# A nanobody against a cyclic nucleotide-binding domain

A surface that sets a cluster of carboxylates beside exposed aromatic rings poses a chemical problem: a binder must compensate the charges it strips of water while also fitting the nonpolar face. The target here, a cyclic nucleotide-binding domain-containing protein from Acanthopleuribacteraceae, presented such a site to a 118-residue nanobody. All structures and binding effects reported here came from prediction, not measurement.

Target: MNTMAQIEIILFLREVKLFQYCSASEILGIAGIAHERVFPADQTIYLPGDPTEFLFCVVEGHIQLEQPDEHGNSESKVLGPHEAFGHREILSGRLRRGTAIAQTETRVLTIDSEDFFDLMANNIEIVKALFRKMLSPT

Starting nanobody: QVQLVESGGGLVQPGGSLRLSCVDSRSISSSYYANWYRQAPGKERELVAALSSRDIESYADSVKGRFTISRDNAKNTVYLQMRDLKPEDTAVYYCNLRPKDSPDTGPWGQGTQVTVSS

Predicted structure:
């Protein structure tokens, strides 16, 4: 696969649902810490109990995600382009609660948790945008 | 081709000590996460120790107080110091190094066998 140009990364991040309330300048900050990774089909990305070192945004392909729902029951779903995963444990300070597997060859952007917290510490508006998304009733 | 080489395993009596080493053939020039996992026969892989890119240590409850993760950047080496070893520590131990600017989880190495037996 061809490496994404920086402008392509920025345009893609503006469409990621997790960041939908971020401004253009906040998206630029996130793009500055994002890195590209391609997982082959059937690659396990993480398992329950793993450390929460990265969050992921799907660029192309599909991720099978199995994790507990809000009631503790197992929930399985497939994530496609513009969807993020792995962010909830990072934001809550927990180990991975579920399994993430690439269903197909899948391109993602990865964002390191320590870099993400630095970005948020230096720009409260990113935190407010995330709260709007994650606490929204819709 | 990236190669993670674990070493330092062996046969040891209960209460003994071993120091495992992990070397990545890549030139690691950035901050990275270092993790030690283990897998006993018939069991799932489990995380035993983690070192964040900022040297924050964490450990599984089963090894806390007995194992210490560290790194020596001059030698590009990550260590797992194991003390007071118990039969339940018997497993193949694997390391995983993930640089922040290249978070490739790549294939696992061969690992190093630790056997704790009287």
């Amino acid at each position: 696969m061809n490496t994404m140009a920086q402008i392509e990364i920025i345009l893609f991040l503006r469409e990621v649902k997790l960041f939908q309330y971020c401004s253009a300048s906040e998206i630029l900050g996130i793009a500055g810490i994002a890195h590209e990774r391609v997982f082959p089909a059937d690659q396990t990305i993480y398992l329950p109990g793993d450390p929460t070192e990265f969050l992921f945004c799907v660029v192309e392909g599909h991720i099978q995600l199995e994790q507990p729902d809000e009631h503790g029951n197992s929930e399985s779903k497939v994530l496609g382009p513009h969807e993020a995963f792995g962010h909830r444990e990072i934001l809550s300070g927990r180990l991975r609660r579920g399994t993430a597997i690439a269903q197909t060859e899948t391109r993602v952007l990865t964002i390191d948790s320590e870099d993400f917290f630095d970005l948020m510490a230096n720009n409260i508006e990113i935190v407010k945008a995330l709260f709007r998304k994650m606490l929204s009733p819709t | 081709q990236v190669q993670l080489v674990e070493s330092g395993g062996g046969l040891v009596q209960p209460g003994g000590s071993l120091r495992l080493s992990c070397v990545d053939s890549r030139s690691i020039s950035s901050s990275y996460y270092a993790n030690w996992y283990r897998q006993a026969p018939g069991k799932e892989r489990e995380l035993v120790a983690a070192l964040s890119s900022r040297d924050i240590e964490s450990y599984a409850d089963s090894v806390k107080g007995r194992f210490t993760i560290s790194r020596d950047n001059a030698k590009n080496t990550v260590y797992l110091q194991m003390r007071d070893l118990k039969p339940e520590d018997t497993a193949v131990y694997y390391c995983n190094l993930r640089p922040k600017d290249s978070p490739d989880t790549g294939p696992w190495g061969q690992g190093t066998q630790v056997t704790v037996s009287s």

Numbering is sequential along each chain, not by an antibody scheme. Each mutant was made from the running best and compared with it.

## CDR2 and the acidic helix

For the R54G mutant, the predicted strength of binding shrank. In the starting design, this CDR2 arginine formed salt bridges with target E114 and D118. Glycine could supply neither, and the mutant could not be placed reliably on the target.

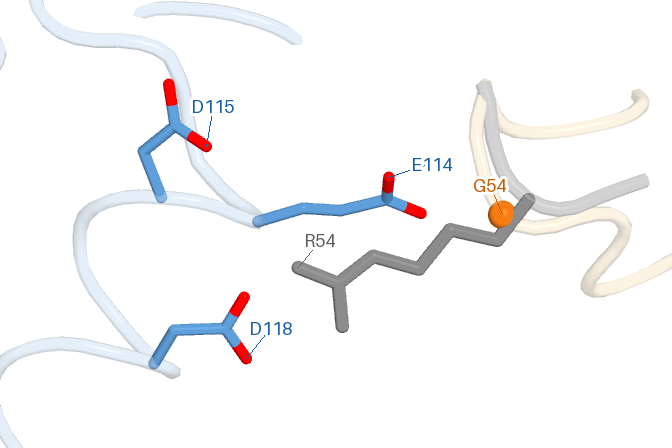
R54G near target E114, D115 and D118, with the old side chain in gray, the new in orange and target residues in blue. Here and below, any dashes link polar atoms that lie close in one sampled model; the description keeps to bonds found in a majority of the models.

The S52Y mutant was modelled as a far worse binder than the running best. The CDR2 serine had hydrogen-bonded to target E114. No dependable binding geometry emerged for tyrosine, whose ring may have been too large for the space.

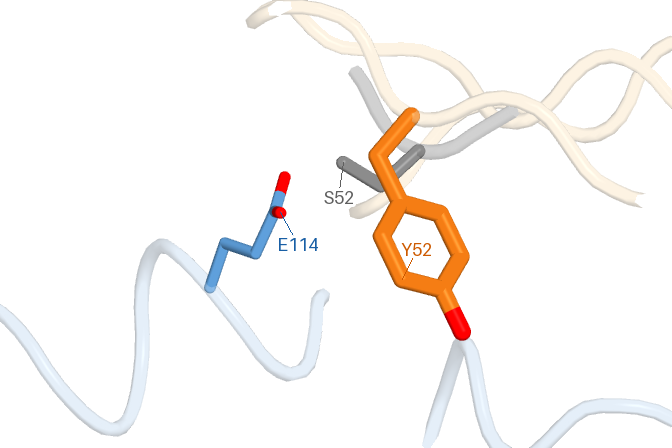
S52Y, laid onto the earlier design's pose, beside target E114.

The model suggested that S52K with R54E greatly hindered recognition of the target, and the complex was left uncertain. Glutamate would face target E114 and D118 with like charge, while lysine replaced the serine that bonded to E114. Their separate effects could not be resolved here.

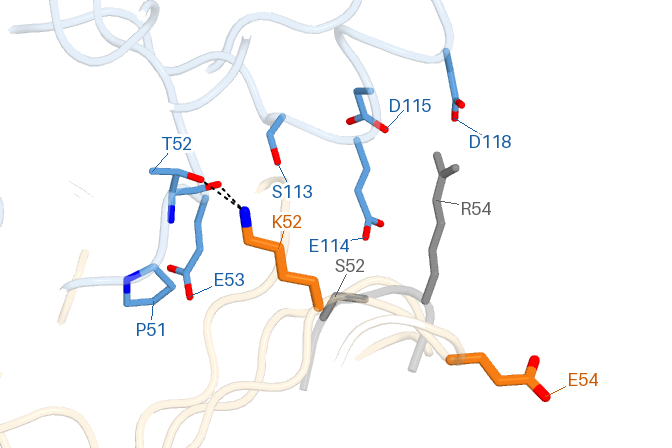
S52K and R54E with target P51, T52, E53, S113, E114, D115 and D118.

All told, the mutant combining S53R and S58L in CDR2 was predicted to bind more strongly, and it became the running best. Binder S53 had hydrogen-bonded only to target E114, whereas arginine formed salt bridges with D112, E114 and D115, plus a backbone hydrogen bond to E114. Binder S58 had lacked a steady partner, and leucine reached target L95. Both charge pairing and nonpolar contact were plausible contributors, but neither replacement was tested alone.

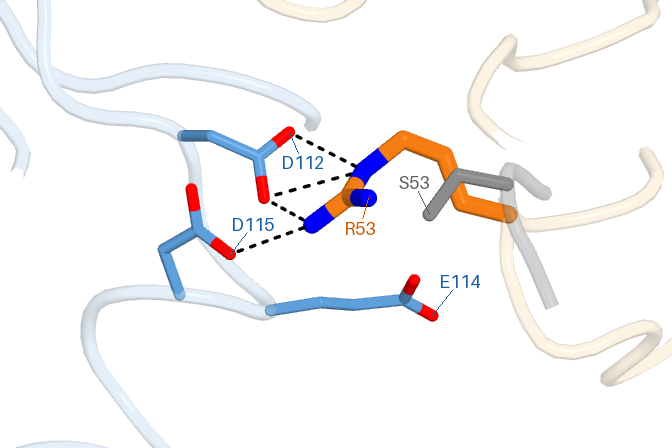
S53R with target D112, E114 and D115.

S52K alone was flagged as probably looser than the running best. The serine's hydrogen bond to target E114 gave way to a glancing lysine contact. Although the surroundings were acidic, the added positive charge found no salt bridge.

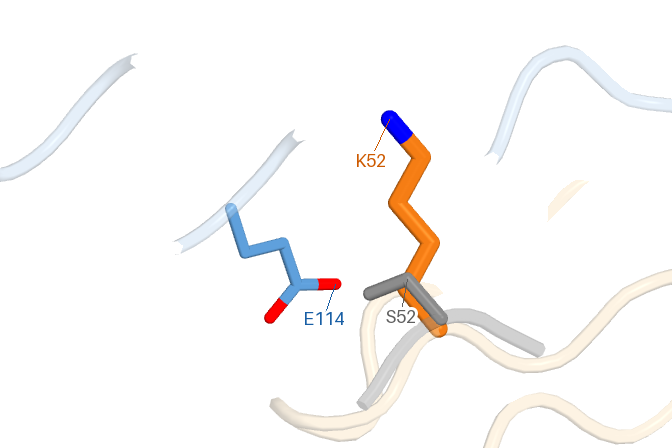
S52K beside target E114.

## CDR3, CDR2 and the neighboring strands

For the P99S mutant, predicted binding grew stronger, and the replacement was carried forward. Proline and serine alike only grazed target F54, so direct contact did not explain the gain. Elsewhere in CDR3, K100 came to rest against target H35 and D104 hydrogen-bonded to target Q43. Removing the proline may have let the loop settle differently.

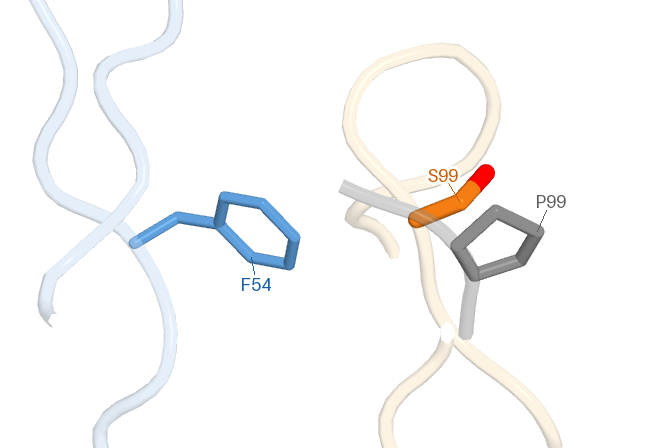
P99S beside target F54.

The P103L mutant was computed to be a far worse binder than the running best. Leucine met the same target residues as the CDR3 proline: R37, F39, F54, F56 and T110. Contacts shifted elsewhere, however, with binder Y33 leaving target F54 and framework Y37 losing its hydrogen bond to target D50. The compact, rigid proline probably seated the loop in a way that leucine could not.

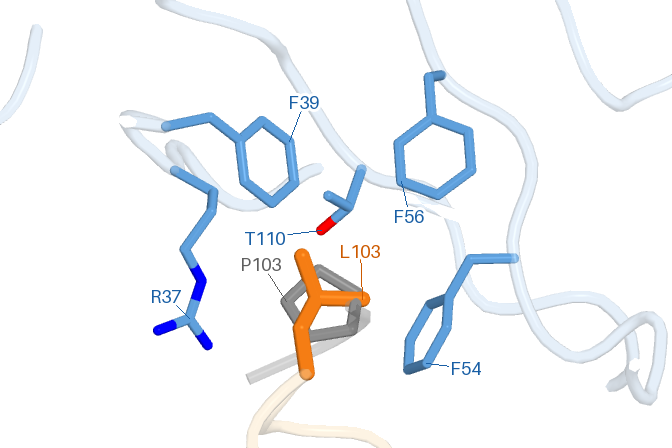
P103L among target R37, F39, F54, F56 and T110.

The model suggested that S52K, now alongside P99S, left recognition of the target about unchanged. Lysine again traded the hydrogen bond to target E114 for a marginal contact, and the contacts did not explain why this cost less here. The serine was retained.

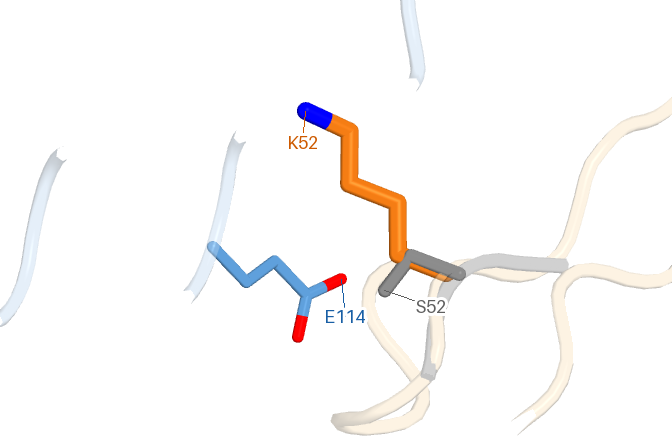
S52K next to target E114.

All told, the K100M mutant was expected to bind much as the running best did, and it was not adopted. The CDR3 lysine had lain against target H35 and D112 and formed a salt bridge with D115. Methionine lost that bridge, kept the other contacts and reached target F54 and T110, so nonpolar contact may have offset the lost charge.

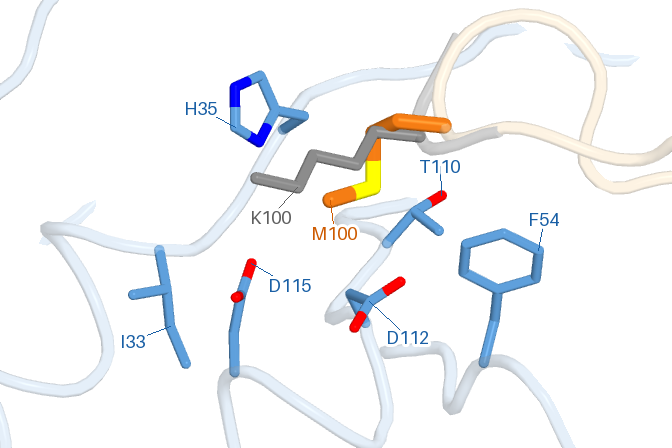
K100M with target I33, H35, F54, T110, D112 and D115.

## CDR1 between the aromatic and acidic surfaces

Y33M was flagged as probably much looser than the running best. The tyrosine had contacted target E53, F54, D112 and E114 and hydrogen-bonded to D112 and S113. Methionine reached only E53 and F54, suggesting that a nonpolar chain could not stand in for a hydroxyl-bearing ring.

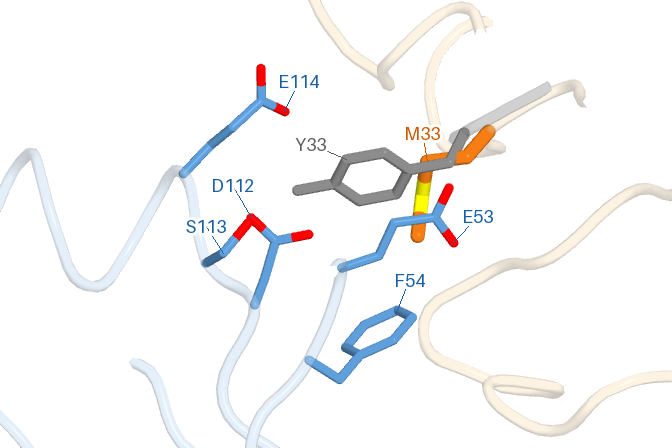
Y33M with target E53, F54, D112, S113 and E114.

For the Y33G mutant, the predicted strength of binding fell sharply. Glycine removed both ring and hydroxyl, and no trustworthy complex was obtained. As with methionine, the loss was consistent with tyrosine anchoring this region.

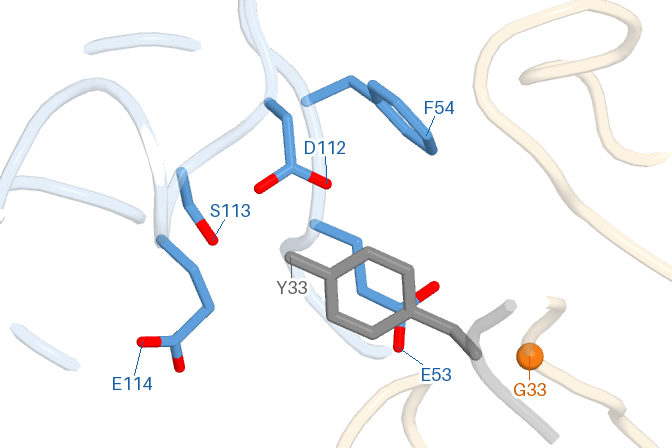
Y33G near target E53, F54, D112, S113 and E114.

## The strand face and the helix

The D104T mutant was modelled as a better binder and became the running best. The CDR3 aspartate had formed a salt bridge with target R37, hydrogen-bonded to Q43 and touched F39. Threonine gave up those polar bonds and nestled against F39, Q43 and I45; binder K100 also lost its bridge to target D115. A small neutral side chain may have suited this partly nonpolar spot better than a carboxylate, which is costly to dehydrate.

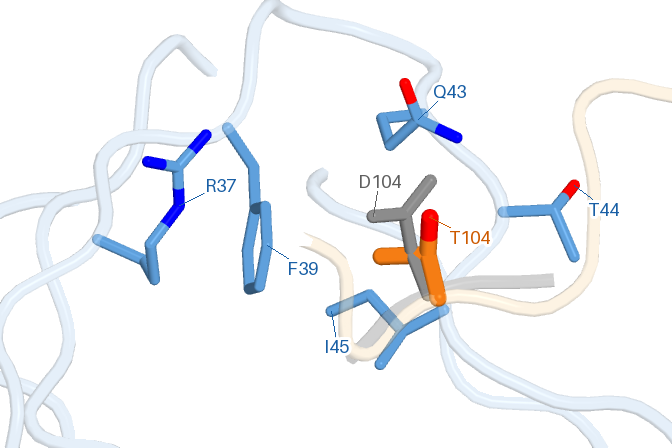
D104T with target R37, F39, Q43, T44 and I45.

The model suggested that R54H hindered recognition of the target. Histidine still touched and hydrogen-bonded to target E114, but the salt bridges with E114 and D118 disappeared. As with glycine and glutamate, the result pointed to a need for a long, positively charged side chain.

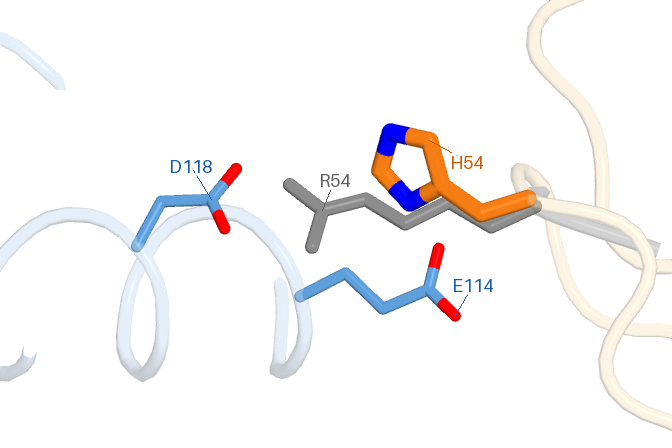
R54H with target E114 and D118.

All told, S52K in the D104T background was predicted to bind more weakly. Lysine once more brushed target E114 without replacing the serine's hydrogen bond. New contacts from binder A50 and R98 to target P51 evidently did not compensate.

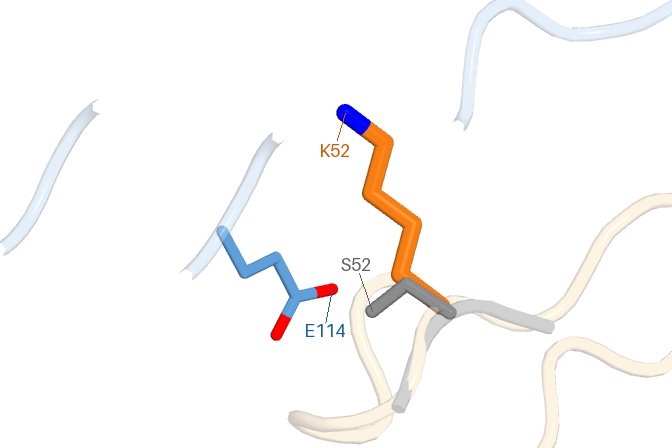
S52K close to target E114.

P103L in the same background was flagged as probably far looser than the running best. Leucine gained target R37 and lost F56 while keeping F39, F54 and T110. Binder Y33 and Y37 again lost their contacts with target F54 and D50, respectively, supporting the inference that proline helped position the wider interface.

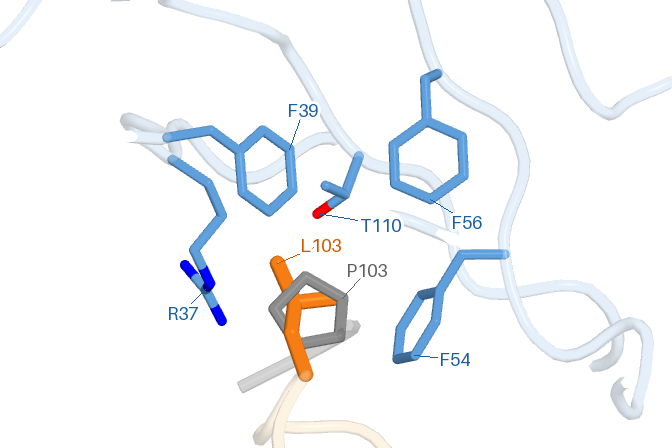
P103L against target R37, F39, F54, F56 and T110.

For the mutant combining D101G and P103L, computed binding dropped steeply, with no reliable placement on the target. In CDR3, D101 had only skimmed target R37, whereas P103 had occupied the aromatic face. P103L alone had already been very damaging, so the effect of the glycine remained unknown.

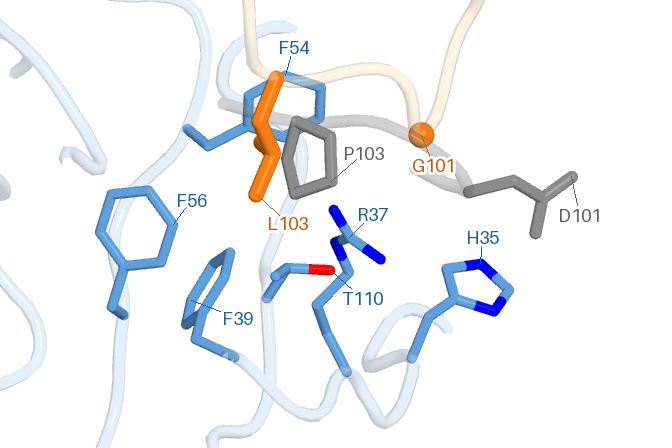
D101G and P103L with target H35, R37, F39, F54, F56 and T110.

## The complete interface

The overall best design carried S53R, S58L, P99S and D104T. It was predicted to bind far better than the starting nanobody, with moderate confidence in the modelled interface.

Final nanobody: QVQLVESGGGLVQPGGSLRLSCVDSRSISSSYYANWYRQAPGKERELVAALSRRDIELYADSVKGRFTISRDNAKNTVYLQMRDLKPEDTAVYYCNLRSKDSPTTGPWGQGTQVTVSS

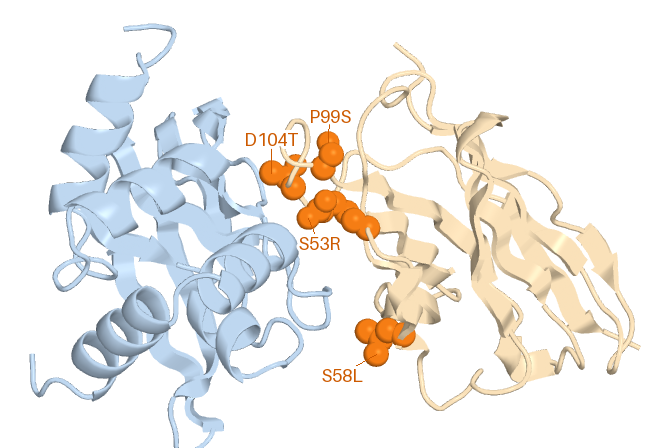
The final complex, with the target in pale blue, the binder in pale orange and side chains that differ from the start as orange spheres.

At the target's acidic patch of D112, E114, D115 and D118, the predictions favored arginine at binder position 54 and a small hydrogen-bonding serine at 52. Arginine at 53 also paired with this patch, although it was tested only with L58, whose contact did not persist in the final model. Tyrosine at 33 linked the patch to target F54.

On the target's aromatic face of F39, F54 and F56, the predictions favored proline at binder position 103, with neutral threonine at 104 and serine at 99. Position 100 tolerated lysine or methionine. Binder N35 and R98 bonded to target E53, and binder Y37 and T105 to target D50, but these positions were not varied.

The predictions argued against removing the positive charge at binder position 54, the tyrosine at 33 or the proline at 103, and against long or bulky side chains at 52. Positive charge appeared useful only where it could actually pair with a carboxylate.